# Replacing residues in a minibinder for a thioredoxin domain

The surface this binder covers is a patch of loops and neighbouring helices on a thioredoxin domain-containing protein from Gammaproteobacteria. The binder is 64 residues long and meets the patch with two helices.

Target sequence: MQDITSLEMLENLKREEDALLVLFGGRACNVCHSIKPKLIELIEAQYPKIKMVYVDCHDVTDVCAQEGVFTLPTLQIFFTGQRFIEEVRSFSLQKVMQEIERPYQLLFEG

Starting binder: MSEEERRRERLEIARRMIEVQEELFEIEERIKESGDKEAEKEFKEFMDKVQDLFMEIGKELFGN

Computed backbone of the complex, before any changes:
Amino acid sequence: MQDITSLEMLENLKREEDALLVLFGGRACNVCHSIKPKLIELIEAQYPKIKMVYVDCHDVTDVCAQEGVFTLPTLQIFFTGQRFIEEVRSFSLQKVMQEIERPYQLLFEG
Amino acid sequence: MSEEERRRERLEIARRMIEVQEELFEIEERIKESGDKEAEKEFKEFMDKVQDLFMEIGKELFGN
């Protein structure tokens, strides 16, 4: 999972990538650190064309504020630069994996 | 105060809200490890309220 270090970096990825997953977290967020490896495993296994990136909202607060993220964890998934998923604080990875199946198939035609 | 100074101050507030949440997550983890289910439930309700407030403050400071 690639670390985001600037607003420009994230905006470029949103424009360049057909499918982008952004996990917003923090250094002392144990829930964030528990979710991250599980999310990597699930996405790599089922949705390998999704690019995954991580934003540390303590380190790059301007990125989080720009995206409207003020609580942790937050998960956003974009297809063709449009945000399809936003989950805040408490969310089911299994439910997210079910919800993105249709747009992923439509975009990549499986 | 300039527009840039106002934005810098708003970002500092947002960063501190993130830091507070990180500290509260550490407390929450210790409560879970204690096995005290009543304290865990009460802290979750408190945490939900704090995060609701921080979202509203963030929206107010940074617009829509």
């Amino acid at each position: 999972m690639q670390d985001i270090t600037s607003l420009e970096m994230l905006e470029n990825l949103k424009r360049e990538e057909d499918a982008l997953l952004v996990l917003f977290g923090g250094r002392a967020c144990n829930v964030c650190h528990s979710i991250k490896p599980k999310l990597i495993e699930l996405i790599e296994a089922q949705y390998p064309k999704i690019k995954m990136v991580y934003v540390d909202c303590h380190d790059v607060t301007d990125v989080c504020a720009q995206e409207g993220v003020f609580t942790l964890p937050t998960l956003q998934i974009f297809f063709t630069g449009q945000r399809f998923i936003e989950e805040v604080r408490s969310f089911s990875l299994q439910k997210v994996m079910q919800e993105i199946e249709r747009p992923y198939q439509l975009l990549f035609e499986g | 105060m300039s527009e840039e100074e106002r934005r810098r101050e708003r970002l500092e507030i947002a960063r501190r809200m993130i830091e507070v949440q990180e500290e509260l997550f550490e407390i929450e983890e210790r409560i879970k490890e204690s096995g005290d289910k009543e304290a865990e439930k009460e802290f979750k309700e408190f945490m939900d309220k704090v995060q609701d407030l921080f979202m509203e403050i963030g929206k107010e400071l940074f617009g829509n």

Every structure and every effect on binding here is computed, not measured. Each round makes one replacement in the incumbent, the best design so far.

## Round 1

Q: Is I to Y at position 18 predicted to bind better than the incumbent, worse, or the same?

A: Far worse. On the binder's first helix, I18 sits against target C57, H58 and L72. Tyrosine keeps C57 but shifts toward T61, C64 and F70, hydrogen bonding to the backbone of A65 and V69. Binder E19 loses its hydrogen bond to target H58, and binder M55 leaves target F70. The ring probably disturbs the fit.

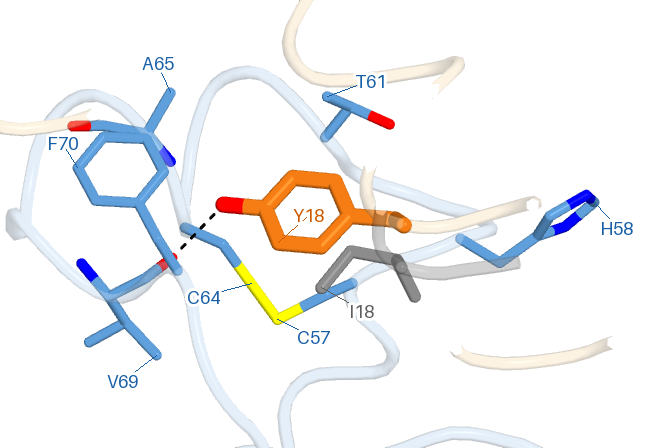
I to Y at position 18 near target C57, H58 and F70, with the old side chain gray, the new one orange and target residues blue. Throughout, dashed lines are the polar contacts of just the one model drawn; only those that persist from model to model count as bonds in the text.

## Round 2

Q: Would you expect F to V at position 54 to loosen the binder's hold?

A: Yes, the predicted hold loosens. F54, on the second helix, only grazes target F70, while valine packs against F70 and T71. New contacts appear elsewhere too, but binder Q21 loses its hydrogen bond to the target's L72 backbone. The phenylalanine may support the binder's own helix packing.

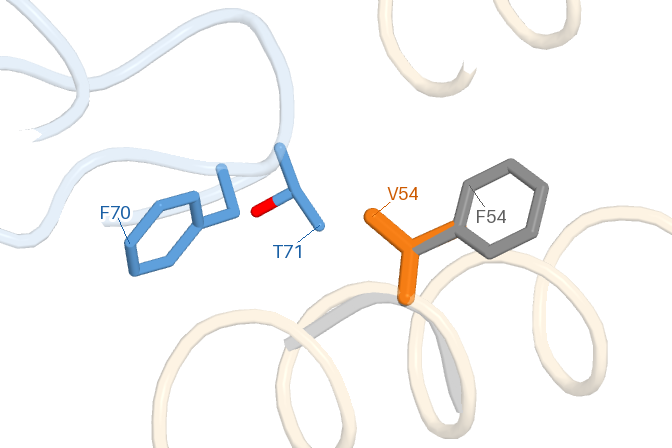
F to V at position 54, with target F70 and T71.

## Round 3

Q: Is E to G at position 26 tolerated without loss of predicted affinity?

A: Yes, predicted affinity even improves, and this becomes the incumbent. First-helix E26 rests on target A28, whereas glycine makes no lasting contact. The contacts do not explain the gain.

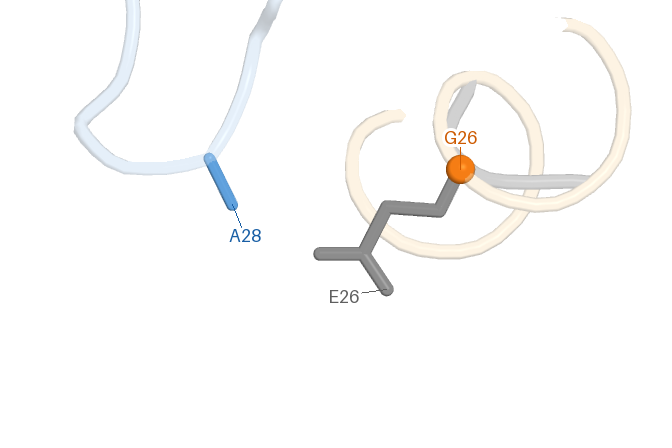
E to G at position 26, with target A28.

## Round 4

Q: Following I to Y at position 18, now alongside G26, how does the binder compare with the incumbent?

A: It is predicted to bind far worse. Tyrosine again trades target H58 and L72 for T61, C64, F70 and the V69 backbone. Binder Q21 leaves target T71, and binder E22 loses its hydrogen bond to the target's R27 backbone. In both backgrounds, the bulk seems to unsettle other contacts.

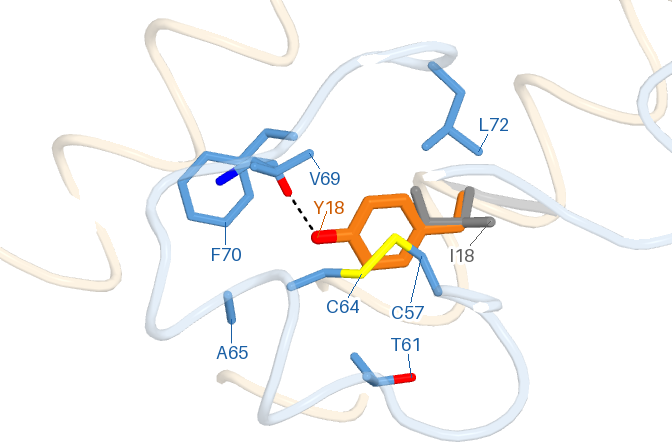
I to Y at position 18, with target C57, T61, V69 and F70.

## Round 5

Q: Does F to Y at position 25 make a poorer binder than the incumbent?

A: No, it makes a better predicted binder, and is kept. This first-helix ring still lies against target C29, V31 and L72. The added hydroxyl hydrogen bonds to the L72 backbone, and the residue's own backbone bonds to target N30. Binder L11 and E22 also gain packing on target T61 and C29, respectively. Adding a polar anchor while preserving the aromatic fit probably helps.

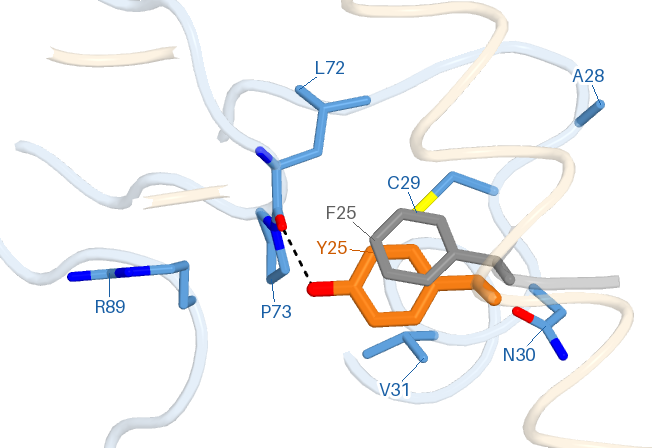
F to Y at position 25, with target C29, N30, V31 and L72.

## Round 6

Q: Does R to Y at position 7 do anything to binding at all?

A: Yes, it strengthens predicted binding, and joins G26 and Y25 in the incumbent. Early in the first helix, R7 only brushes target D62. Tyrosine hydrogen bonds to target Q66, perhaps because its rigid ring positions a polar group more steadily than flexible arginine does.

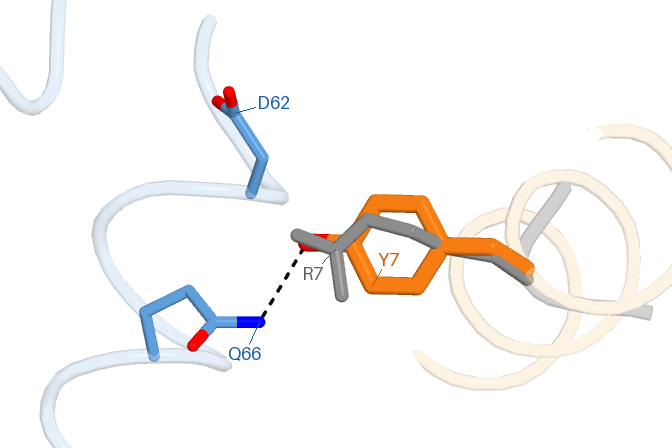
R to Y at position 7, with target D62 and Q66.

## Round 7

Q: Is L to I at position 11 better, worse, or the same for predicted binding?

A: About the same, so the incumbent stays. Both side chains pack from the first helix against target T61 and D62. They are equal in size, and the branch point seems to matter little here.

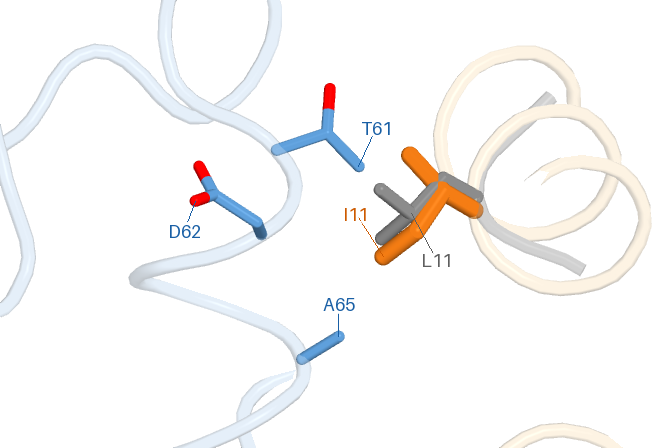
L to I at position 11, with target T61 and D62.

## Round 8

Q: Would you expect E to R at position 29 to loosen the hold?

A: No, the predicted hold is essentially unchanged, and E29 stays. This first-helix glutamate hydrogen bonds to target N30, while arginine simply rests against it. That neutral partner appears to accept either charge.

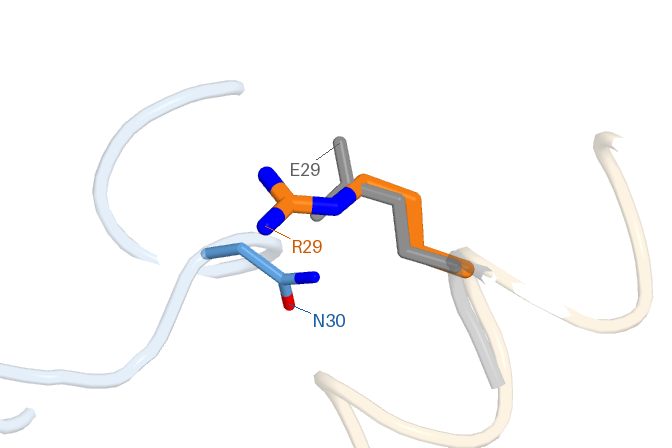
E to R at position 29, with target N30.

## Round 9

Q: Is D to K at position 52 tolerated without loss of affinity?

A: No, predicted affinity falls. On the second helix, D52 forms a salt bridge with target R89. Lysine, positive like the arginine, finds no stable partner. Losing the charge pair is the likely cost.

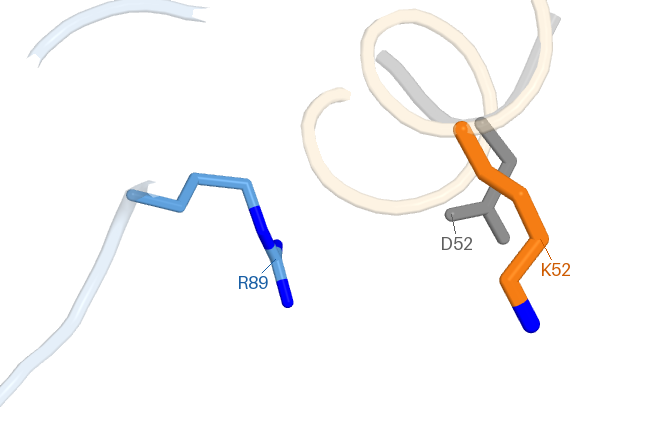
D to K at position 52, with target R89.

## Round 10

Q: Following Q to A at position 51, how does binding compare with the incumbent's?

A: It is predicted to be far worse. Second-helix Q51 packs against target T71 and R89 and hydrogen bonds to the L72 backbone. Alanine reaches only T71, through packing and a bond from its own backbone. The binder's D52 salt bridge and Y25 bond to target N30 also disappear, and binder K44 comes near the like-charged target R89. Although binder A14 gains contact with target F70, glutamine appears to steady much of the interface.

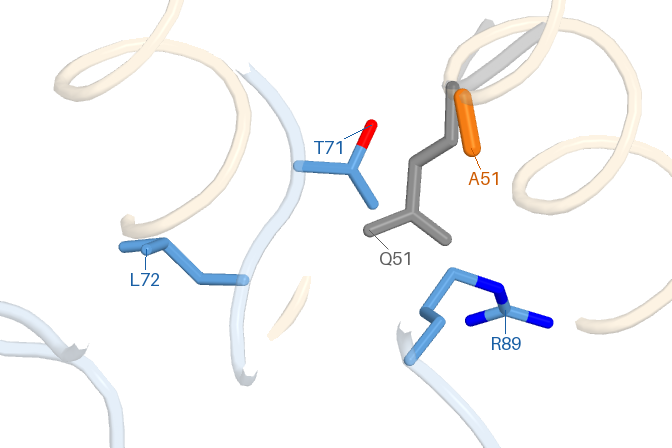
Q to A at position 51, with target T71, L72 and R89.

## Round 11

Q: Does E to A at position 22 make a poorer binder?

A: Yes, a poorer one in the prediction. First-helix E22 lies against target G26, A28 and C29 and hydrogen bonds to the backbone of R27 and A28. Alanine retains only the A28 packing. A carboxylate suits a loop's exposed backbone NH groups, which a methyl cannot satisfy.

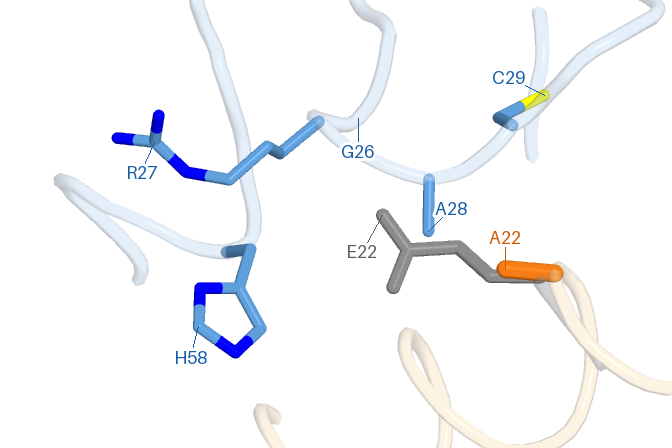
E to A at position 22, with target G26, R27, A28 and C29.

## Round 12

Q: Does D to W at position 52 do anything to binding?

A: Yes, it weakens predicted binding. The salt bridge to target R89 goes, and tryptophan makes no lasting contact, though binder A14 picks up target F70. Since a neutral replacement also falls short, the missing bridge probably matters even without charge repulsion.

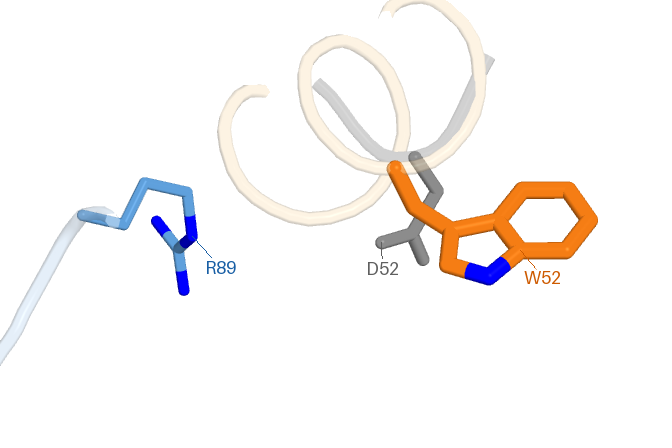
D to W at position 52, with target R89.

## Round 13

Q: Is E to K at position 29 predicted to be better, worse, or the same?

A: About the same, and the incumbent stands. Lysine hardly reaches target N30, where glutamate makes a hydrogen bond. As with arginine, that bond seems dispensable.

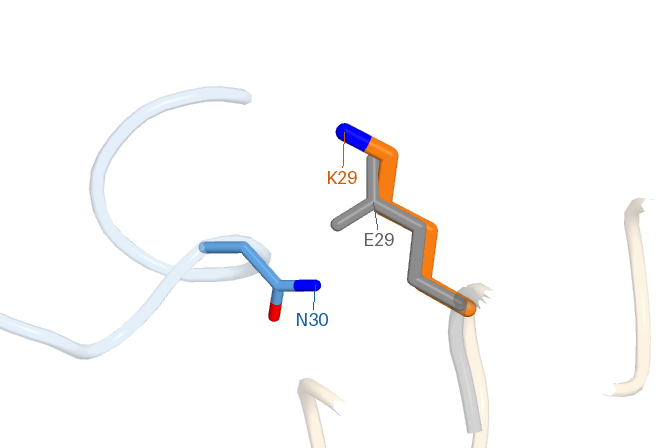
E to K at position 29, with target N30.

## Round 14

Q: Would you expect Q to F at position 51 to loosen the hold?

A: Yes, it is predicted to loosen. Phenylalanine preserves the packing on target T71 and R89 but cannot hydrogen bond to the L72 backbone. The setback is smaller than with alanine, suggesting that both bulk and the amide contribute.

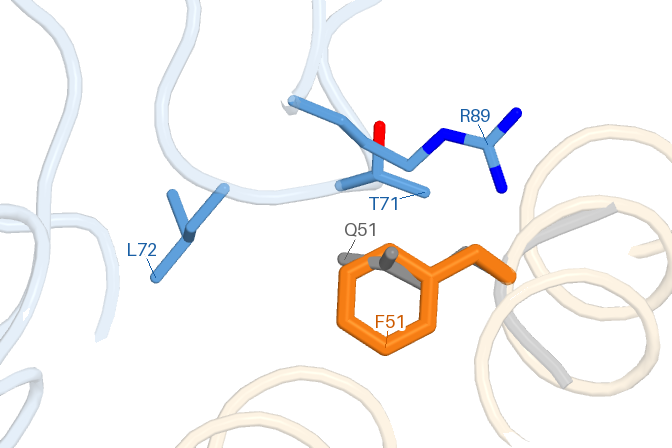
Q to F at position 51, with target T71, L72 and R89.

## Round 15

Q: Is E to L at position 22 tolerated without loss of affinity?

A: No, predicted affinity drops sharply. Leucine keeps the packing on target G26, A28 and C29 but loses both backbone hydrogen bonds. Binder Y25 lets go of target N30, while binder A14 gains target F70. Leucine may fare worse than alanine because it covers polar backbone groups without giving them a partner.

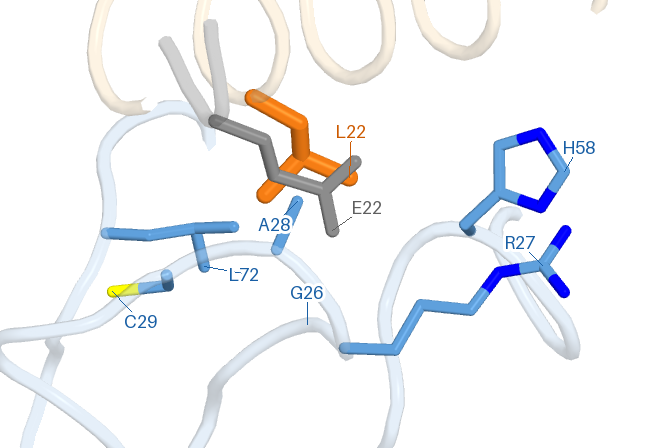
E to L at position 22, with target G26, R27, A28 and C29.

## Round 16

Q: Following F to E at position 54, how does the binder compare with the incumbent?

A: Its predicted binding is far worse. Both residues only skim target F70, so the contacts offer no explanation. Taken with valine, this suggests that a large hydrophobic residue here supports the binder's fold.

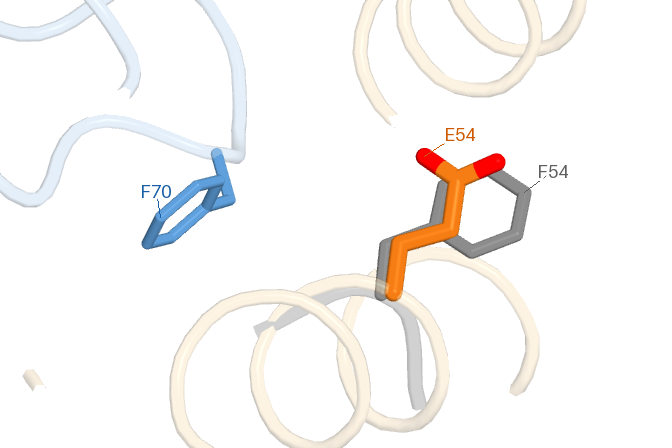
F to E at position 54, with target F70.

## Round 17

Q: Does I to V at position 18 make a poorer binder?

A: No, it is predicted to be roughly equivalent, and I18 stays. Valine keeps target C57 and H58 while giving up L72. The site appears to accept a slightly smaller aliphatic residue far more readily than tyrosine.

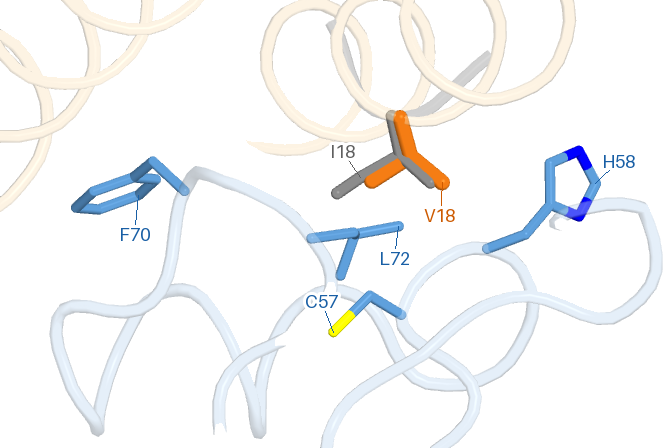
I to V at position 18, with target C57, H58 and L72.

## What this target wants from a binder

The best design is the incumbent from round 6, combining E to G at position 26, F to Y at position 25 and R to Y at position 7. It is predicted to bind far better than the start, with a confidently modelled interface.

Final binder: MSEEERYRERLEIARRMIEVQEELYGIEERIKESGDKEAEKEFKEFMDKVQDLFMEIGKELFGN

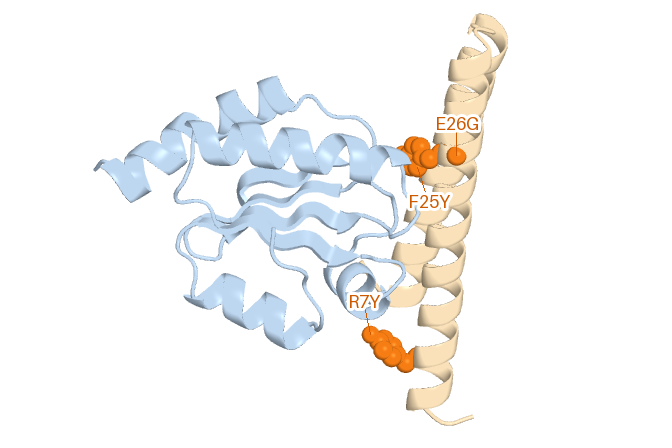
The final complex, with the target pale blue, the binder pale orange and side chains that differ from the start as orange spheres.

The predictions favor polar side chains that meet the target's loop backbone: binder E22 at target R27 and A28, and binder Q51 and Y25 at target L72. Binder Q21 makes similar bonds to target F70 and L72, though it is never replaced. They also favor binder D52 opposite target R89, Y7 reaching target Q66, and glycine over glutamate at position 26.

For packing, they favor isoleucine or valine at binder position 18, leucine or isoleucine at 11, and phenylalanine at 54. Position 29 accepts either charge.

They argue against tyrosine at 18, valine or glutamate at 54, and giving up the salt bridge at 52. At 22 and 51, avoid nonpolar substitutes, even those that preserve the packing.